# Fitting a nanobody to phosphomannomutase

A tyrosine on a helix of this eukaryotic phosphomannomutase offers a binder several things at once: an aromatic ring to lean against, a hydroxyl group to share hydrogen bonds with, and the polar atoms of its backbone. It belongs to the patch that our nanobody faces.

The target sequence is: MTSRKSILYLFDVDGTLTKPRQVITEELKKFLLDDVKSKVTVGLVSGSDYAKIAEQMDGAEVAAKFDYVFCENGVVYYRNGKLISSESILSHLGEKLLQRVINFSLGYMSKIELPAKRGNFVEFRSSMINICPVGRSCSQAERDEFVKYDSIHSIRQKFVDSLKTEFEGSGLTFALGGQISVDVFPTGWDKTYCLNHVADQHFEQIHFFGDKTMAGGNDYEIYNDPRTVGHKVTSPDDTKEQVVRSLNIQ

The starting nanobody is: EVQLVESGGGLVQPGGSLRLSCAASGFWLLFGRMSWVRQAPGKGLEWVATINVDGNDTDYVDSVKGRFTISRDNAKKSLYLQMNSLRAEDTAVYYCARYGRAKGEVYYRGQGTLVTVSS

Predicted structure:
């Protein structure tokens, strides 16, 4: 029990502990909670909210057995099923800056021509703003058409570049989001945010396991962070194999 | 306490090969992302190659691609650099290191091993 205090294993969920959008297998769940947790401290970190994480972990009672559950990259943080801390872009950035970003974005999008424009161009979330030039209310066919159009005309990349110029020095990060969107969030509110919550625990090692470790991937920053030992995985089975190897080295 | 000890350097003719080794003793430094960096006489440090903890993600500076291969053996706490088709411009002191390529920072390194490529 005492040896696990010094080592933390952090796992991405989707694609790492589960197949995309699926539930964790019984075998992997038992491995993590019965075997791994007995040797090291275990935590989850995901861009998703608690409800989605709990669904993929086969229930809220299972998720609560992990030592740390970092939702929304750690901006929302749970232990034992209880909310420990929560932050929002509104409380962090303030209404004035948020309106400047939204107004600039609406003005920018009003001047571009696309194969289609529908609705829901700005979606305000607790940890980020999603800005979608075609509009999130578009059909699947309209989404596919935008993806093709964007691959040729770099609509989203030009938008990101314009946002970076306009808000230089404002402490904001702009990134391509999914297939049709641009994401806006405070700099440092990627998965490395969760590392702030464990700094006072002074773990001797922090291991991170993730599948989207390439540049532009959701795991890129935490995988490459000098505070972590990053593990690139390709599937839940690969995650188990790599954890076994990592524990045997310990 | 962590110690990194490089070895395998020496004098080699152009076109030749050398295999560098780096052994870690003490603490767990080699469980992370590790790199080889080099310093030619009178020049600054140059990043050469990087490998992740599992050995399944490698990258190289363009000038050595196809000639150098980074590898590791975590059970032996060892890092390797296989250098083939060596050229005079590869002459340098080679260090194993934790290196941040984006900022050009060496977080930790050994004492180095000298590679001289000369007729």
């Amino acid at each position: 029990m005492t040896s696990r205090k010094s080592i933390l294993y952090l796992f991405d969920v989707d694609g790492t502990l589960t197949k995309p959008r699926q539930v964790i297998t019984e075998e992997l769940k038992k491995f993590l909670l019965d075997d791994v947790k007995s040797k090291v401290t275990v935590g989850l970190v995901s861009g998703s909210d608690y409800a989605k994480i709990a669904e993929q972990m086969d229930g809220a009672e299972v998720a609560a057995k992990f030592d740390y559950v970092f939702c929304e990259n750690g901006v929302v943080y749970y232990r034992n099923g209880k909310l420990i801390s929560s932050e929002s872009i509104l409380s962090h950035l303030g209404e004035k800056l948020l309106q400047r970003v939204i107004n600039f974005s609406l003005g920018y999008m009003s001047k571009i021509e696309l194969p289609a424009k529908r609705g829901n161009f700005v979606e305000f979330r607790s940890s980020m703003i999603n800005i979608c030039p075609v509009g999130r209310s578009c059909s699947q066919a309209e989404r596919d058409e935008f993806v093709k159009y964007d691959s040729i005309h770099s609509i989203r990349q030009k938008f990101v570049d314009s946002l970076k110029t306009e808000f230089e020095g404002s402490g904001l990060t702009f990134a391509l989001g999914g297939q049709i969107s641009v994401d806006v969030f405070p700099t440092g509110w990627d998965k490395t945010y969760c590392l702030n919550h464990v700094a006072d625990q002074h773990f001797e090692q922090i291991h991170f396991f993730g599948d989207k470790t390439m540049a532009g991937g959701n795991d890129y920053e935490i995988y490459n962070d000098p505070r972590t030992v990053g593990h690139k995985v390709t599937s839940p089975d690969d995650t188990k194999e790599q954890v076994v190897r990592s524990l045997n080295i310990q | 306490e962590v110690q990194l000890v490089e070895s395998g350097g020496g004098l080699v003719q152009p076109g030749g090969s050398l295999r560098l080794s780096c052994a870690a003793s003490g603490f767990w430094l080699l469980f992370g992302r590790m790199s080889w960096v080099r310093q030619a006489p009178g020049k600054g440090l140059e990043w050469v190659a990087t490998i992740n903890v599992d050995g399944n993600d490698t990258d190289y500076v363009d000038s050595v691609k196809g000639r150098f291969t980074i590898s590791r053996d975590n059970a032996k706490k060892s890092l390797y650099l296989q250098m083939n088709s060596l050229r005079a411009e590869d002459t340098a002191v080679y260090y194993c290191a934790r290196y941040g390529r984006a900022k050009g920072e060496v977080y930790y390194r050994g004492q180095g091993t000298l590679v001289t490529v000369s007729s």

Every structure and binding outcome here is predicted by computer, and none is measured. Residues are numbered sequentially along each chain, without an antibody numbering scheme.

The tyrosine is target Y223, and in the starting model it forms hydrogen bonds with N52 and D57 in the binder's CDR2 loop. From the same loop, V53 rests against target V229 and H231, D54 hydrogen-bonds to target H231, and N56 reaches the backbone of target K232. In the binder's CDR1, F31 touches target I249 and R33 bonds to target N224. Each variant is made from the best design so far, the working design, and compared with it.

1. With V to Y at position 53, the binder is predicted to end up binding worse. This CDR2 valine sits against V229 and H231 on a target strand, while the tyrosine variant cannot be placed reliably. A compact, branched side chain probably suits that surface better than a long aromatic one. V53 stays.

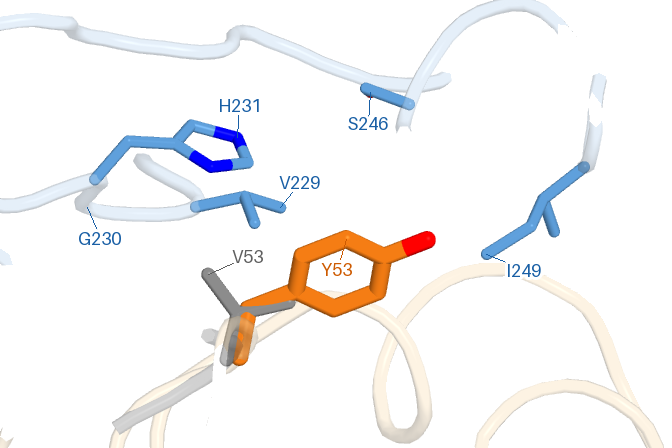
V to Y at binder position 53, with the old side chain in gray, the new one in orange and target residues, including V229, G230 and H231, in blue. The close-ups each come from a single predicted structure, whose polar contacts are dashed; only those that persist from model to model count as bonds in the text.

2. With T to I at position 58, the binder's modelled hold on the target tightens. Neither side chain at this CDR2 position makes a lasting contact with the target, so the contacts do not explain the gain. I58 joins the working design.

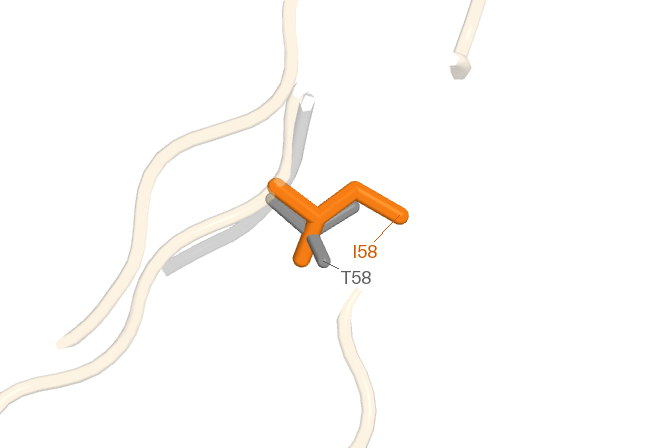
T to I at binder position 58, with no target residue near enough to be drawn.

3. The substitution W to Y at position 28 is predicted to leave binding about the same. The CDR1 tryptophan only grazes target Q205, and the tyrosine finds no consistent partner. Neither ring seems to contribute much, and the working design keeps W28.

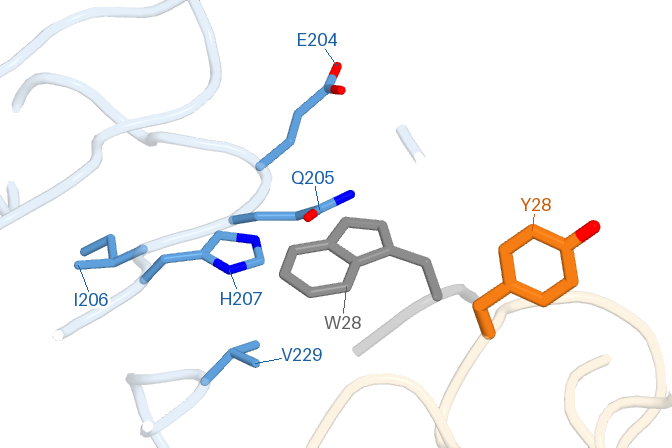
W to Y at binder position 28, shown with target E204, Q205, I206 and H207.

4. Next comes V to Y at position 53 again, now alongside I58, and the computed effect is a looser hold. Valine's fit against target V229 and H231 once more gives way to an uncertain placement of the binder. The change at position 58 does not appear to make tyrosine welcome, so V53 remains.

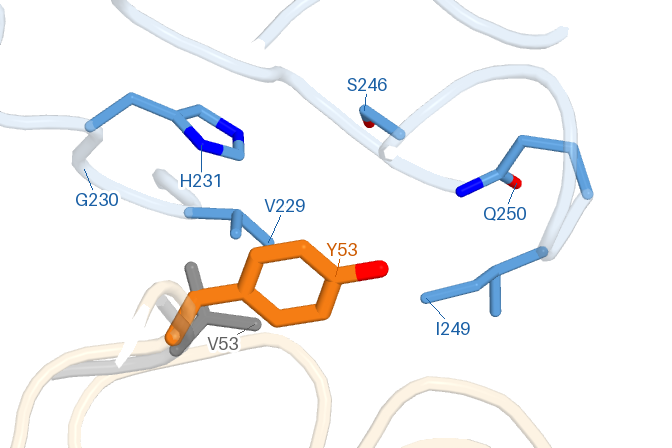
V to Y at binder position 53, shown with target V229, H231, I249 and Q250.

5. Introduced into the binder, N to D at position 56 gives a predicted affinity that is severely compromised. The CDR2 asparagine hydrogen-bonds to the backbone of target K232, whereas the aspartate variant has no dependable binding position. The two side chains are nearly the same shape, but aspartate is negatively charged and lacks the amide's hydrogen-bond donor. Either difference could account for the loss. N56 is kept.

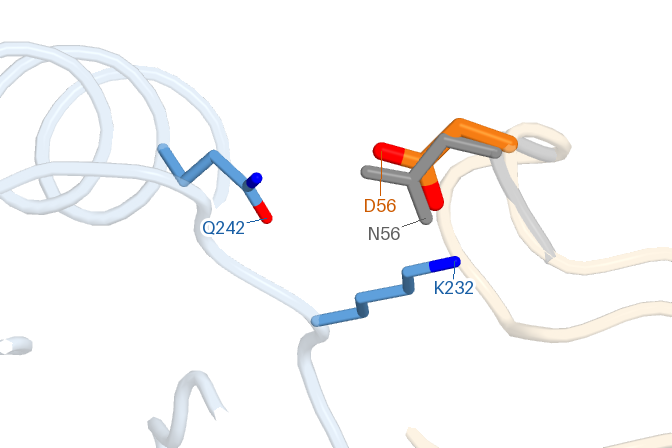
N to D at binder position 56, with the variant laid onto the earlier design's pose beside target K232 and Q242.

6. The variant with N to A at position 52 is classed by prediction as strongly affinity-reducing. Alanine's methyl group cannot make the hydrogen bond that this CDR2 asparagine forms with target Y223, and no convincing complex emerges. That bond plausibly helps to locate the loop on the target. N52 stays.

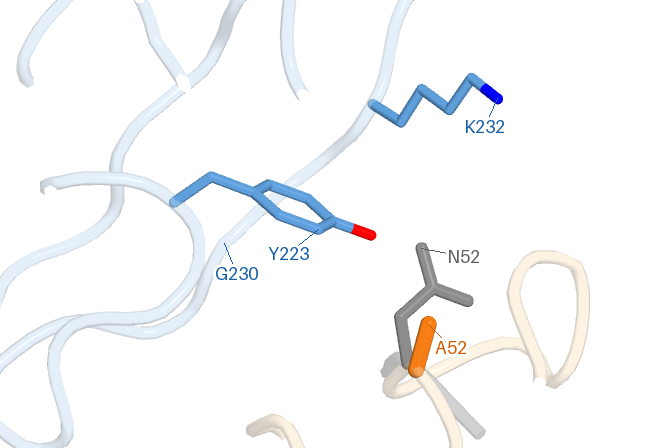
N to A at binder position 52, shown with target Y223, G230 and K232.

7. As for N to Q at position 52, the binder is expected to bind far worse. Glutamine keeps the amide that asparagine presents to target Y223 but carries it one carbon farther out, and again the binder cannot be positioned with confidence. This suggests that reach matters as well as chemistry. The working design is unchanged.

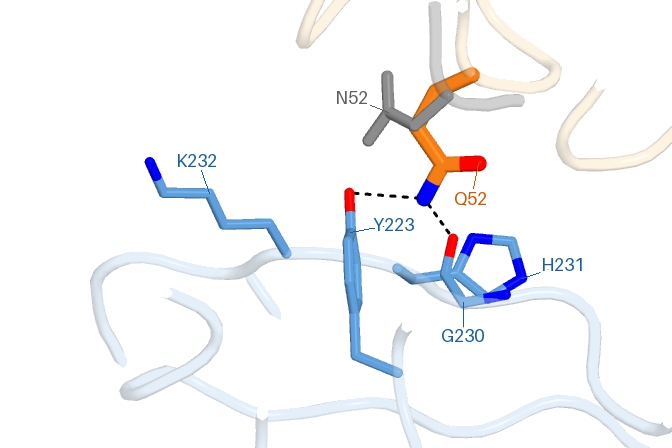
N to Q at binder position 52, shown with target Y223, G230, H231 and K232.

8. With W to T at position 28 and G to N at position 100 together, the predicted hold tightens. In CDR1, tryptophan's glancing contact with target Q205 becomes an equally faint one between threonine and target E204. In CDR3, glycine has no steady partner, while asparagine settles against target N224 and P226. The added packing is a tempting explanation, but neither substitution is tested alone, so neither can take the credit. Both are carried forward.

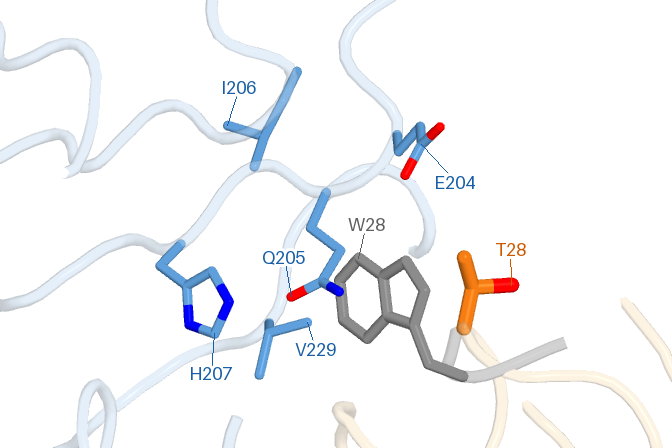
W to T at binder position 28, shown with target E204, Q205, I206 and H207.

9. The substitution N to I at position 52 is predicted to weaken binding greatly. Isoleucine gives up the hydrogen bond to target Y223 and merely brushes target V229, and the whole binder shifts. Binder D54 loses its contacts with target H231, binder R33 trades its bond to target N224 for one to the Y223 backbone, and binder F31 picks up target I206 and H207. Taken with alanine and glutamine, this points to a need for a side chain that is both short and polar. N52 is retained.

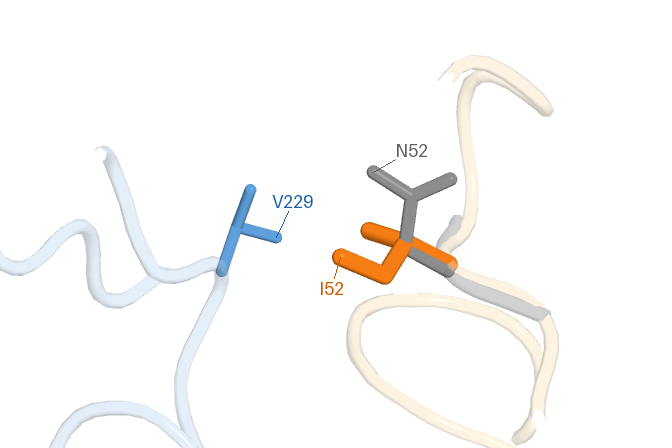
N to I at binder position 52, with the old binder laid onto the new pose near target V229.

10. The change is R to N at position 33, and the modelled effect is a far tighter hold. In the working design, this CDR1 arginine hydrogen-bonds to target Y223 and N224 and leans on Y223. Asparagine instead bonds to the backbone of Y223, and in CDR3 the backbone of binder R101 gains a hydrogen bond to target Y220. A shorter side chain may let the neighboring loop settle against the target helix. N33 enters the working design.

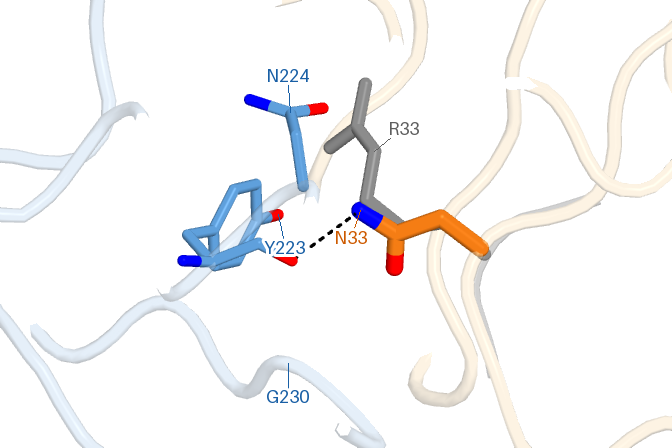
R to N at binder position 33, shown with target Y223, N224 and G230.

11. Introducing N to F at position 33 gives a much lower computed affinity. The ring lies against target Y223 and N224 but cannot replace asparagine's hydrogen bond. Binder R101 loses its backbone bond to target Y220 while gaining a bond to N224, and binder A102 comes away from target E221. Both arginine and phenylalanine lack the accompanying Y220 bond, which supports the idea that bulk here disturbs CDR3. N33 stays.

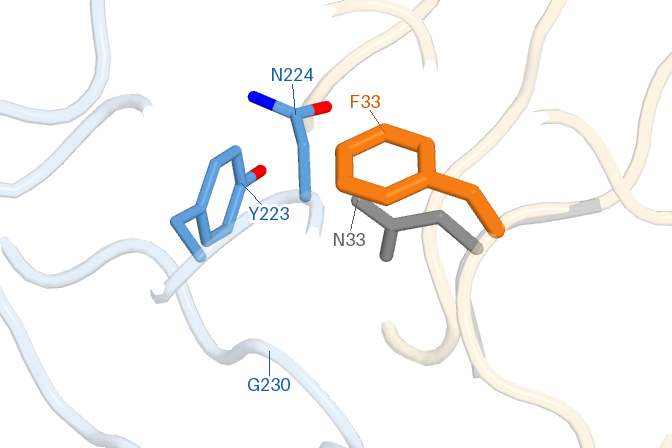
N to F at binder position 33, shown with target Y223, N224 and G230.

12. The variant with R to W at position 101 falls into the strongly affinity-reducing class in the predictions. Tryptophan preserves this CDR3 residue's backbone bond to target Y220 and even adds hydrogen bonding and packing with that tyrosine. Elsewhere, though, binder R98 loses its bond to the backbone of target P226, and binder A102 loses touch with target E221. The local gain seems to come at the expense of the rest of the loop. R101 is kept.

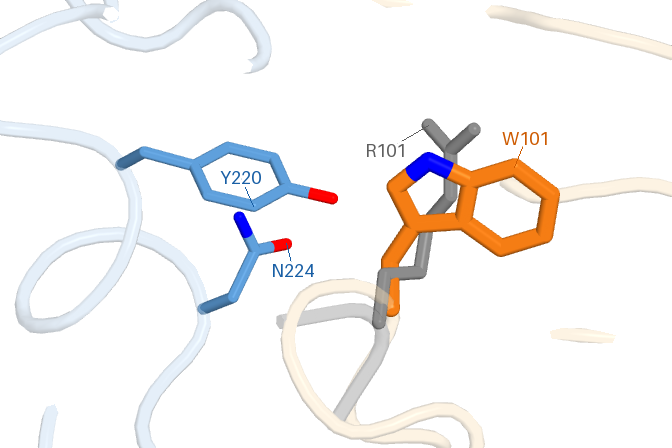
R to W at binder position 101, shown with target Y220 and N224.

13. As for R to N at position 101, the binder ends up binding worse in the model. The backbone bond to target Y220 survives, but the one from binder R98 to target P226 disappears again. Since a small replacement shares this loss with a large one, bulk alone is an unlikely cause. Arginine's charge or flexibility may help CDR3 keep its arrangement, and R101 remains.

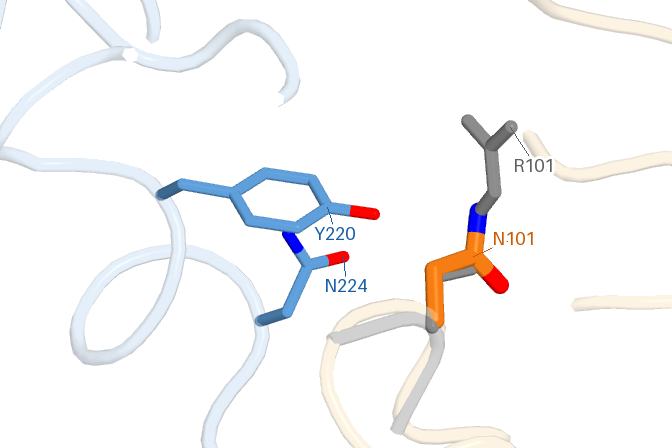
R to N at binder position 101, shown with target Y220 and N224.

14. With Y to I at position 107, the predicted hold is essentially unchanged. Both side chains rest on target P226, so this CDR3 position seems content with a nonpolar surface, aromatic or not. The working design keeps Y107.

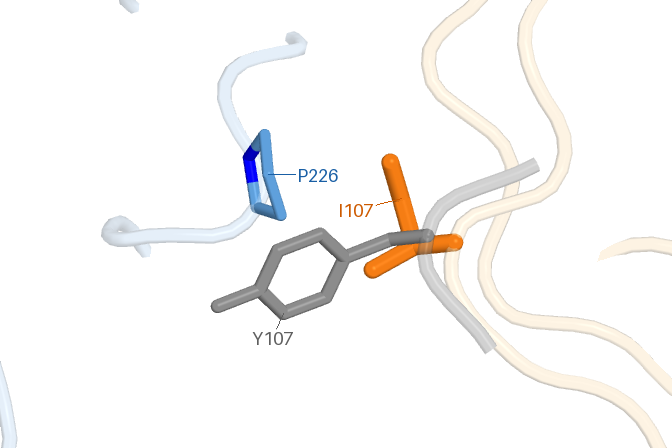
Y to I at binder position 107, shown with target P226.

The best design overall is variant 10, which carries W to T at position 28, R to N at position 33, T to I at position 58 and G to N at position 100. It is predicted to bind far better than the starting nanobody, and its interface is modelled with confidence.

Its sequence is: EVQLVESGGGLVQPGGSLRLSCAASGFTLLFGNMSWVRQAPGKGLEWVATINVDGNDIDYVDSVKGRFTISRDNAKKSLYLQMNSLRAEDTAVYYCARYNRAKGEVYYRGQGTLVTVSS

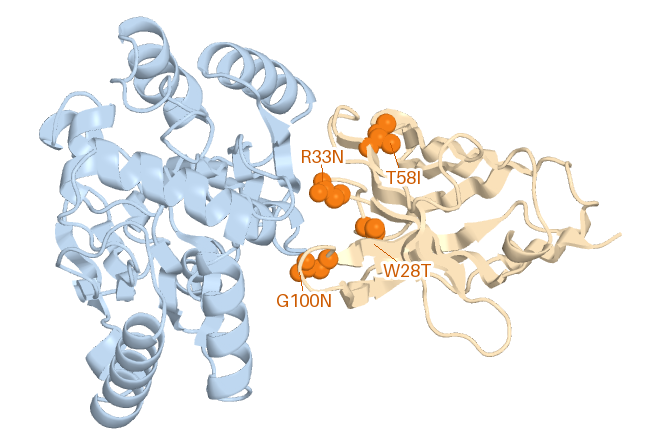
The whole final complex, with the target in pale blue, the binder in pale orange and the side chains that differ from the start as orange spheres.

For this target, the predictions favor short polar side chains around Y223: binder N52 and D57 hydrogen-bond to that residue, and binder N33 bonds to its backbone. Along the nearby target strand, they favor a compact valine at binder position 53, against V229 and H231, and a neutral amide at position 56 for the K232 backbone. Binder F31 and D54 complete that face by meeting target V229 and H231 respectively, though neither is varied here.

CDR3 covers the target's helix and the loop after it. Binder R98 bonds to the backbone of target P226 and T228, binder N100 and Y107 rest on P226, and binder A102 lies against target Y220 and E221. Arginine is the preferred residue of those tried at binder position 101, whose backbone bonds to Y220, while isoleucine serves about as well as tyrosine at 107.

The predictions argue against large side chains at binder positions 33 and 53, aspartate at 56, and a longer or nonpolar residue at 52. They also disfavor adding contacts at one CDR3 position when the rest of the loop loses its own.